Target, a cyclase from Thioalkalivibrio sp.: MPSIETQAFLPADPHTVFRLLRNVEDFPRYTRTVETVTPLGGERYQWSVRVGGVRYQWVIEIIQSEEPERLAWKSVTGITNTGRYRLMPSRGGTDLRLVIDYTLNSRLLDKTVGRVAGPVVRRISAEVLERVQERLAAEAT

Starting design, a 76-residue minibinder: MSEEEEERRYRLARELMEEFDEELEELARELREEADDDEEEKEEYEELLQHLLQILYFAFGFFIAVYIFNYEAKNQ

Predicted starting complex, target first:
Amino acid sequence: MPSIETQAFLPADPHTVFRLLRNVEDFPRYTRTVETVTPLGGERYQWSVRVGGVRYQWVIEIIQSEEPERLAWKSVTGITNTGRYRLMPSRGGTDLRLVIDYTLNSRLLDKTVGRVAGPVVRRISAEVLERVQERLAAEAT
Amino acid sequence: MSEEEEERRYRLARELMEEFDEELEELARELREEADDDEEEKEEYEELLQHLLQILYFAFGFFIAVYIFNYEAKNQ
């Protein structure tokens, strides 16, 4: 089964990290491309995302919510995906691991998604940390 | 945390997440430009883009957490 995996250390306790990740209704406040995350009841949420002038919508269900260690969700409509976080306490914070498993009906699409999405996730993760460090350095001067 | 401090946190995270947004816009543009005149090929690329976006937005919370908690820890 193809998967994408990334991990990072976060200097915050696991309960604090878990609660931020779980509060999906706040996600539109963090970016312009997530327009809404709407609760539908039964741990289901409809996401509306706009990229390149096109709106995409899907429904995601939280299937595991064991604060502070595990949070997992699956797609309900559209493409079959699951995402899962593992939060492990570590000295001074939390080791956060994300795994996304996906299944597509086409072998070509499956290979293409894995080759593009994984590298993008890893590159954004590295650039995120670098930008935070640059901003903190500038403020300290 | 006061409402003013919380709102500043959201604004900061939004600035840092603009790179995520820009990467997704670029991805969408590149995939749409690869489609030929064929309507079936255009549909295949839109389906691919939808798959990629859904997968990448599963990672969205990870990026938010990395931004917020690293910034807040070093500013406190």

The site was a largely nonpolar surface formed by the target's strands and helices, with charged residues such as D26, R29, R123 and R131 along its edge. The binder's second helix lay against the nonpolar part, while its first helix made more polar contacts. All structures and changes in binding described here were computed from models of the interface, and none was measured. Each variant was built on, and compared with, the template, meaning the best design up to that point. Mutations always refer to the binder.

## Variant 1: D21P+E46L

D21P+E46L was predicted to be harmful, and the template was kept. In the first helix, D21 had hydrogen-bonded to target T31 and T33, whereas proline only rested against T33. In the second, E46 had hydrogen-bonded to target Y56, and leucine found no lasting partner. Losing these polar anchors probably contributed, as may proline's tendency to distort helices, but the two mutations were not tested separately.

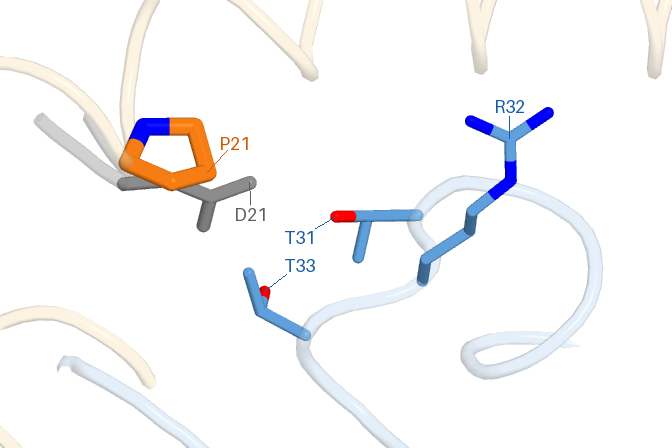
D21P beside target T31, R32 and T33, with the old side chain in gray, the new one in orange and target residues in blue. In every panel, a dashed line is a polar contact in that particular model; the discussion ignores those that don't recur across predictions.

## Variant 2: F69L

F69L was predicted to be harmless but no improvement, so it was not retained. Near the end of the second helix, F69 had touched target L10, A12, T16, V17 and L20. Leucine kept all of these except T16, suggesting that this patch needed nonpolar bulk more than an aromatic ring.

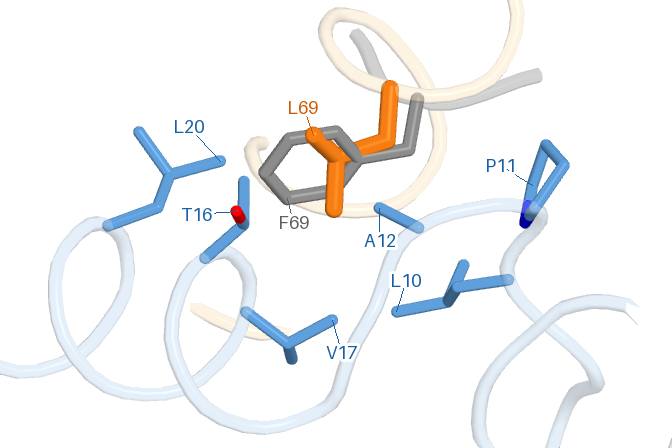
F69L with target L10, P11, A12, T16, V17 and L20.

## Variant 3: A73H

Predicted binding was essentially unchanged by A73H, and alanine stayed. Both side chains lay against target P11 near the binder's C-terminus. The larger histidine found no additional partner, as might be expected at the rim of an interface.

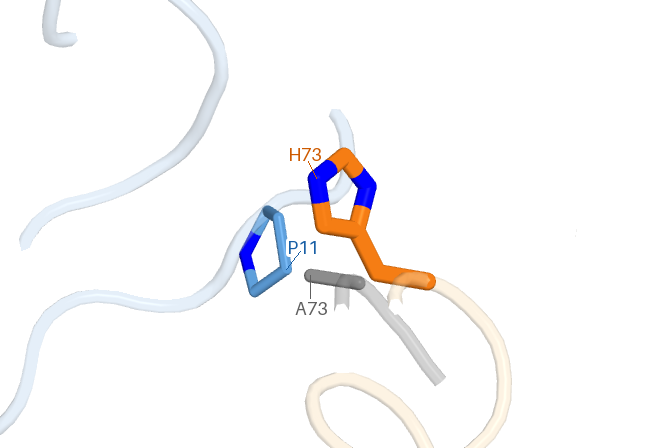
A73H next to target P11.

## Variant 4: I64V+K74L

The pair I64V+K74L was predicted to be harmless, without displacing the template. Shortening I64 in the second helix preserved contact with target L20 and Y30 but gave up F27. Near the terminus, leucine reached target V132 as well as L136, which lysine had already touched. The changes may have offset each other, or each may have mattered little.

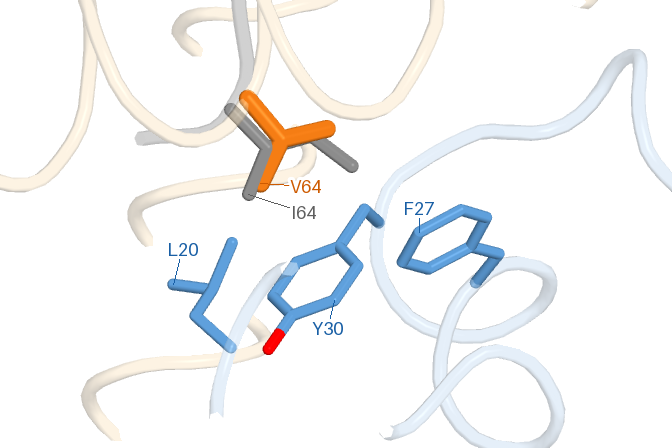
I64V with target L20, F27 and Y30.

## Variant 5: F62I

F62I was also predicted to be neutral and was set aside. From the second helix, the phenylalanine had spread across target T6, Q7, A8, Y85, L96 and L98. Isoleucine retained only A8, L96 and the backbone hydrogen bond to Y85. Contacts were both gained and lost elsewhere, leaving no clear explanation for why the smaller footprint cost so little.

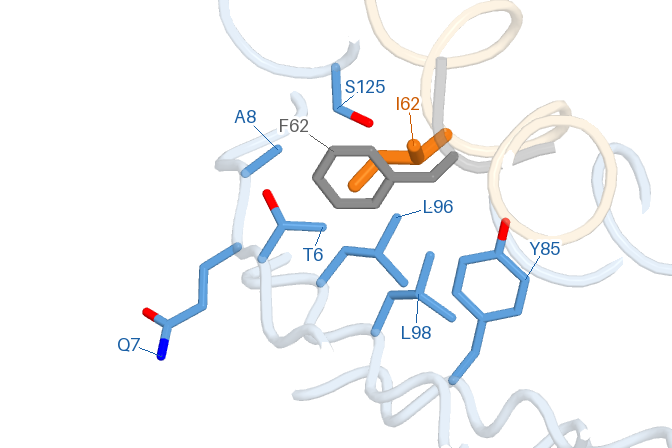
F62I among target T6, Q7, A8, Y85, L96, L98 and S125.

## Variant 6: L24M+E44A

L24M+E44A was predicted to be helpful and became the template. In the first helix, L24 had only grazed target V51, while the longer, flexible methionine packed against both V51 and I124. In the second, E44 had brushed target L109, and alanine made no persistent contact. Better nonpolar packing was one plausible cause, but removing a charge near a leucine and adding a helix-favoring alanine could also have helped.

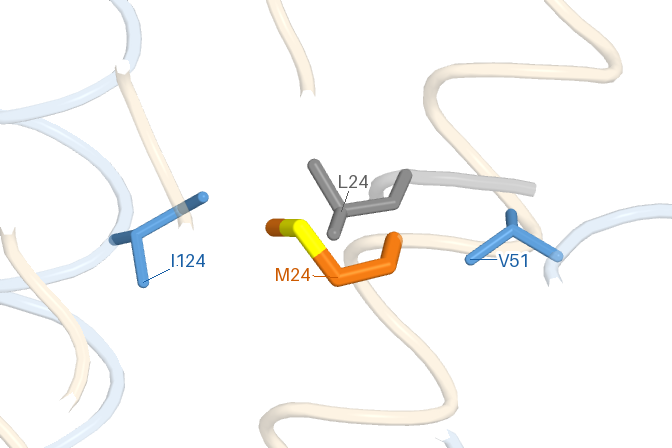
L24M with target V51 and I124.

## Variant 7: E47R+A65S

E47R+A65S, both in the second helix, was predicted to be harmless and was not carried forward. Neither glutamate nor arginine at position 47 engaged the target consistently, so the charge reversal had little to act on. Serine at 65 remained, like alanine, in marginal contact with target L10, L20 and L21, and also approached L96. A small hydroxyl group appeared tolerable there.

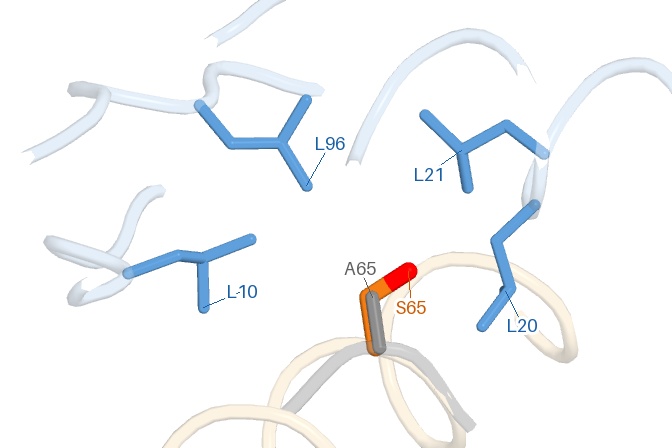
A65S near target L10, L20, L21 and L96.

## Variant 8: Y10R

Y10R made no appreciable difference to predicted binding, and tyrosine was kept. This first-helix position packed against target R29 and Y30 with either residue. Arginine replaced a hydrogen bond to target D26 with a salt bridge, but also brought positive charge close to R29. Attraction and repulsion may have roughly canceled.

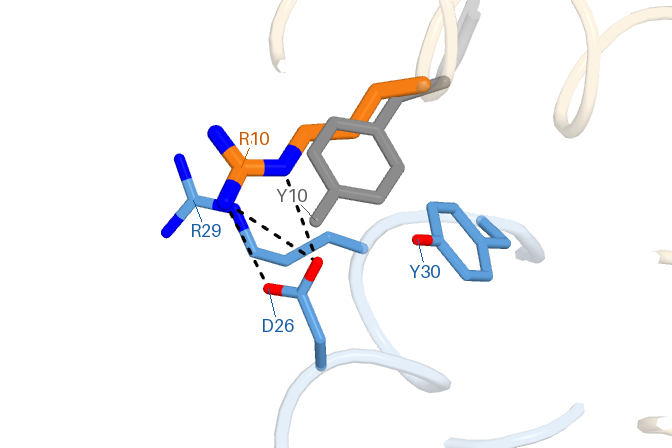
Y10R with target D26, R29 and Y30.

## Variant 9: R14F+A28K

R14F+A28K, both in the first helix, was predicted to be severely harmful and was rejected. R14 had lain along target Y30 and T31, despite the nearby like charge of target R32. Phenylalanine relieved that repulsion but left Y30 and T31 to rest on R32. Lysine at 28 lost alanine's faint contact with target V51, and the binder's own R32 no longer hydrogen-bonded to the backbone of target G52. The first helix may have been less well seated, though neither mutation could be blamed alone.

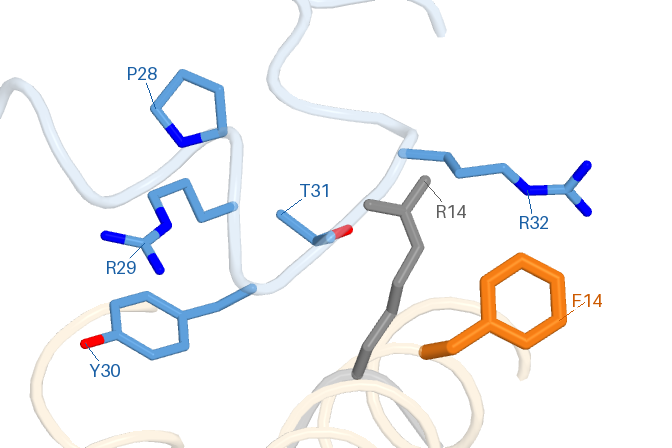
R14F beside target P28, R29, Y30, T31 and R32.

## Variant 10: L49F+I55A

The second-helix pair L49F+I55A was predicted to be harmful, leaving the template in place. Phenylalanine at 49 packed against target V51 and Y56, where leucine had only skimmed Y56. Alanine at 55, however, lost isoleucine's contacts with target I79 and Y102 and scarcely reached I100. A gap left at 55 seemed the likelier cause, although a poor fit of the new ring could not be excluded.

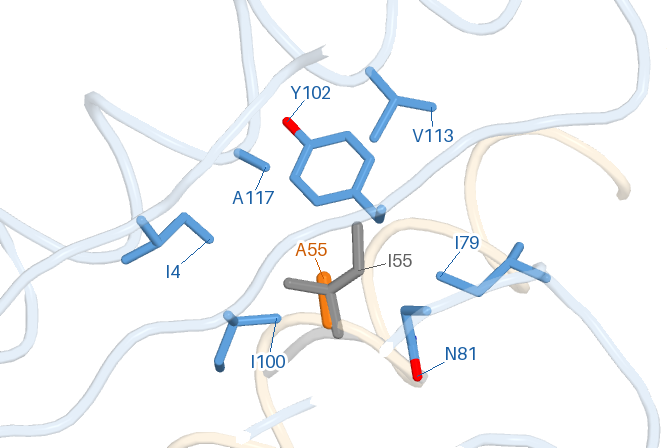
I55A with target I4, I79, N81, I100, Y102, V113 and A117.

## Variant 11: K74R

K74R was predicted to be harmless and was not adopted. In this template, lysine made only glancing contact with target L136, and arginine had no stable partner. Exchanging positive side chains at this loosely engaged end apparently mattered little.

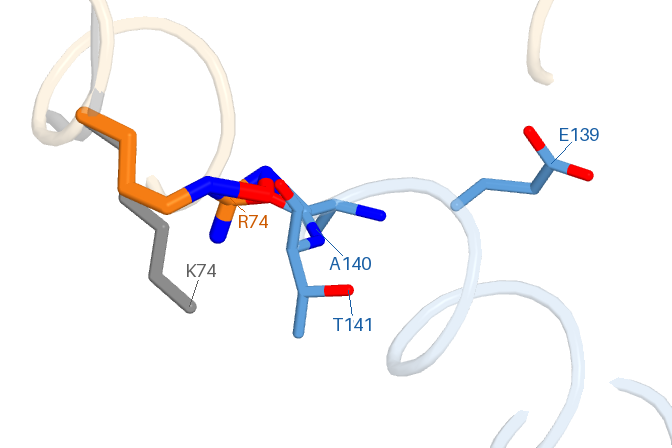
K74R near target E139, A140 and T141, with the old binder superimposed on the new pose.

## Variant 12: A59I

The single mutation A59I was predicted to be helpful, and it entered the template. Midway along the second helix, alanine had fallen just short of firm contact with target Y85, L98 and I100. Isoleucine packed against I100 and S125, probably filling space between the target's sheet and its C-terminal helix. Nearby contacts also shifted, with binder Q54 gaining a hydrogen bond to target N81 and losing one to the T77 backbone.

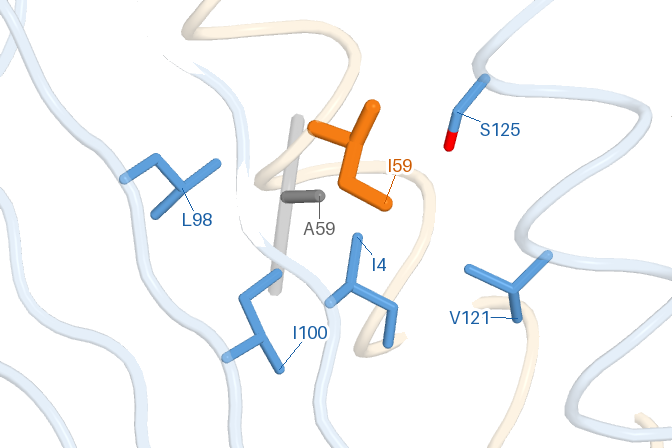
A59I among target I4, L98, I100, V121 and S125.

## Variant 13: Q50H+F58P

Q50H+F58P was predicted to be helpful, and both second-helix mutations were carried forward. Histidine kept glutamine's packing against target Y56 and W58 and added a hydrogen bond to the Q57 backbone. Proline gave up phenylalanine's contacts with target W47 and I60, kept W73 and gained I100; the backbone hydrogen bond to Y85 persisted. Proline usually disrupts helices, but here its compact ring, or a local bend, may have suited the sheet. The gain could not be divided between the mutations.

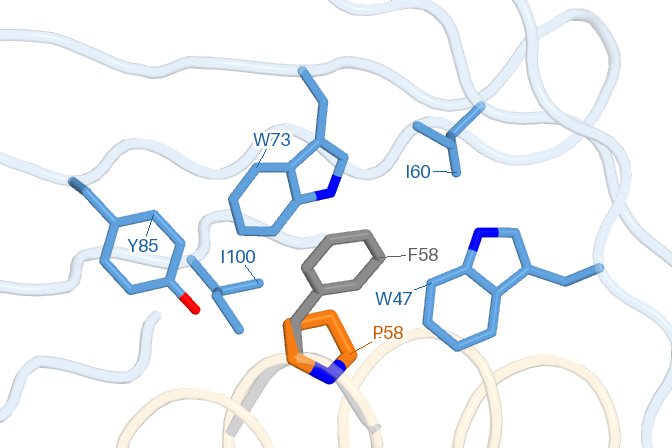
F58P with target W47, I60, W73, Y85 and I100.

## Variant 14: P58E+V66I

P58E+V66I was predicted to be harmful and was discarded. Glutamate formed hydrogen bonds to target W73 and N81, but the packing against I100 and the backbone bond to Y85 disappeared. Further along the second helix, isoleucine at 66 added target A8 to valine's contact with L10. Burying a charge in largely nonpolar surroundings may have cost more than the new bonds returned, although V66I could have shared responsibility.

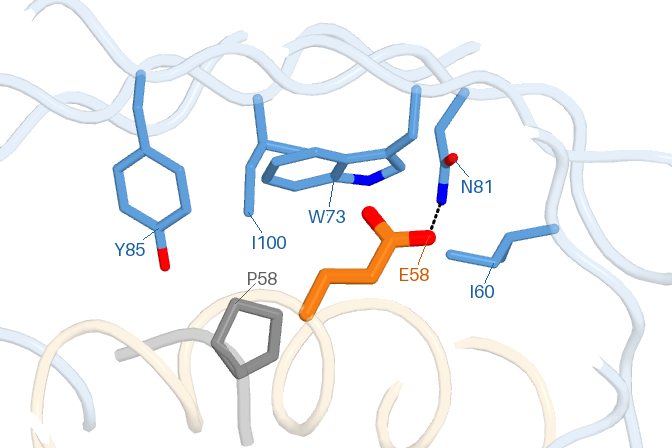
P58E with target I60, W73, N81, Y85 and I100.

## Variant 15: M24L

The reversion M24L was predicted to be harmless, and methionine was retained. Leucine still packed against target V51 but did not reach I124. That extra contact therefore seemed dispensable in this template, which cautioned against crediting methionine alone for the gain in variant 6.

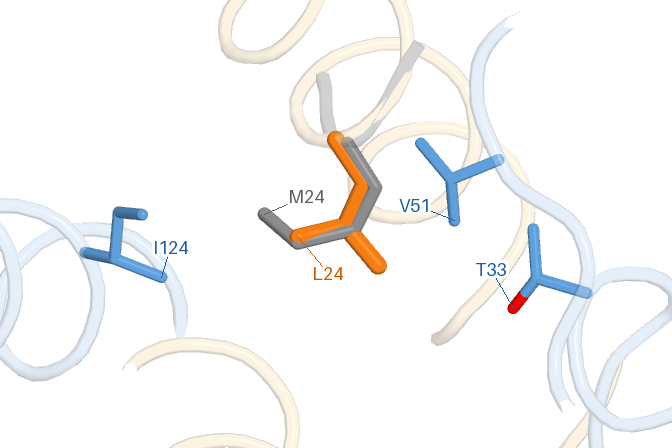
M24L near target T33, V51 and I124.

## Variant 16: I59T

On its own, I59T was predicted to be strongly harmful, and isoleucine stayed. Threonine lost the packing against target I100 and S125, making only slight contact with L98 and I100. In the first helix, L16 also lost target R131 and V132. Threonine is branched like isoleucine but shorter and polar, so together with A59I the result suggested that this pocket rewarded a nonpolar side chain large enough to fill it.

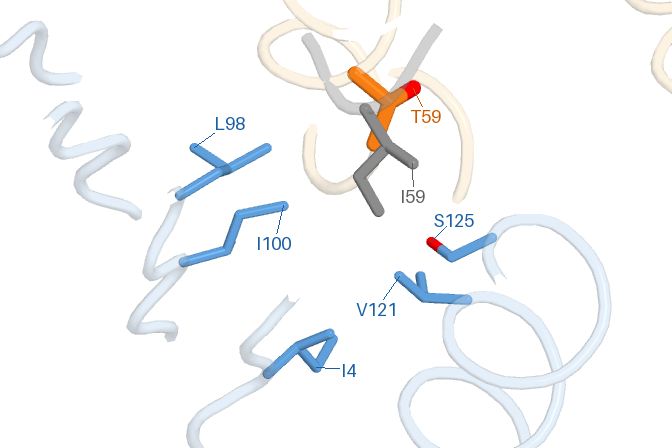
I59T among target I4, L98, I100, V121 and S125.

## Final design

The best design overall was variant 13, carrying L24M+E44A+Q50H+F58P+A59I. It was predicted to bind far better than the starting design, with a confidently modelled interface.

Final sequence: MSEEEEERRYRLARELMEEFDEEMEELARELREEADDDEEEKEAYEELLHHLLQILYPIFGFFIAVYIFNYEAKNQ

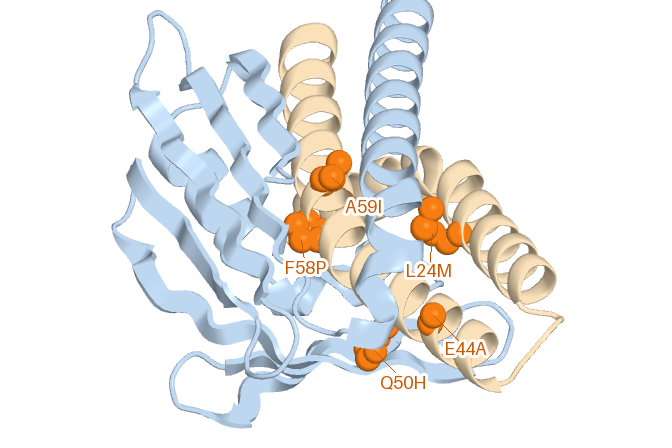
The final complex, with the target in pale blue, the binder in pale orange and side chains that differ from the start as orange spheres.

The predictions favored a nonpolar second helix fitted closely between the target's sheet and helices. The clearest preference was at binder position 59, where isoleucine against target I100 and S125 outperformed both alanine and threonine. Paired mutations suggested, less firmly, keeping a substantial nonpolar residue at 55 near target Y102, and combining proline at 58 against W73 with histidine at 50 against Y56 and W58. Positions 62 and 69 covered broad nonpolar patches but accepted aliphatic replacements, and position 24 took leucine or methionine against target V51.

Around this core, the favored designs kept polar anchors: binder D21 to target T31 and T33, E46 to Y56, and R14 alongside Y30. The substitutions tried at 10, 47, 65, 73 and 74 brought no predicted benefit. The models argued against a small or polar residue at 59 and, on the evidence of pairs, against shrinking 55, placing a charge at 58 or replacing the polar anchors with nonpolar side chains.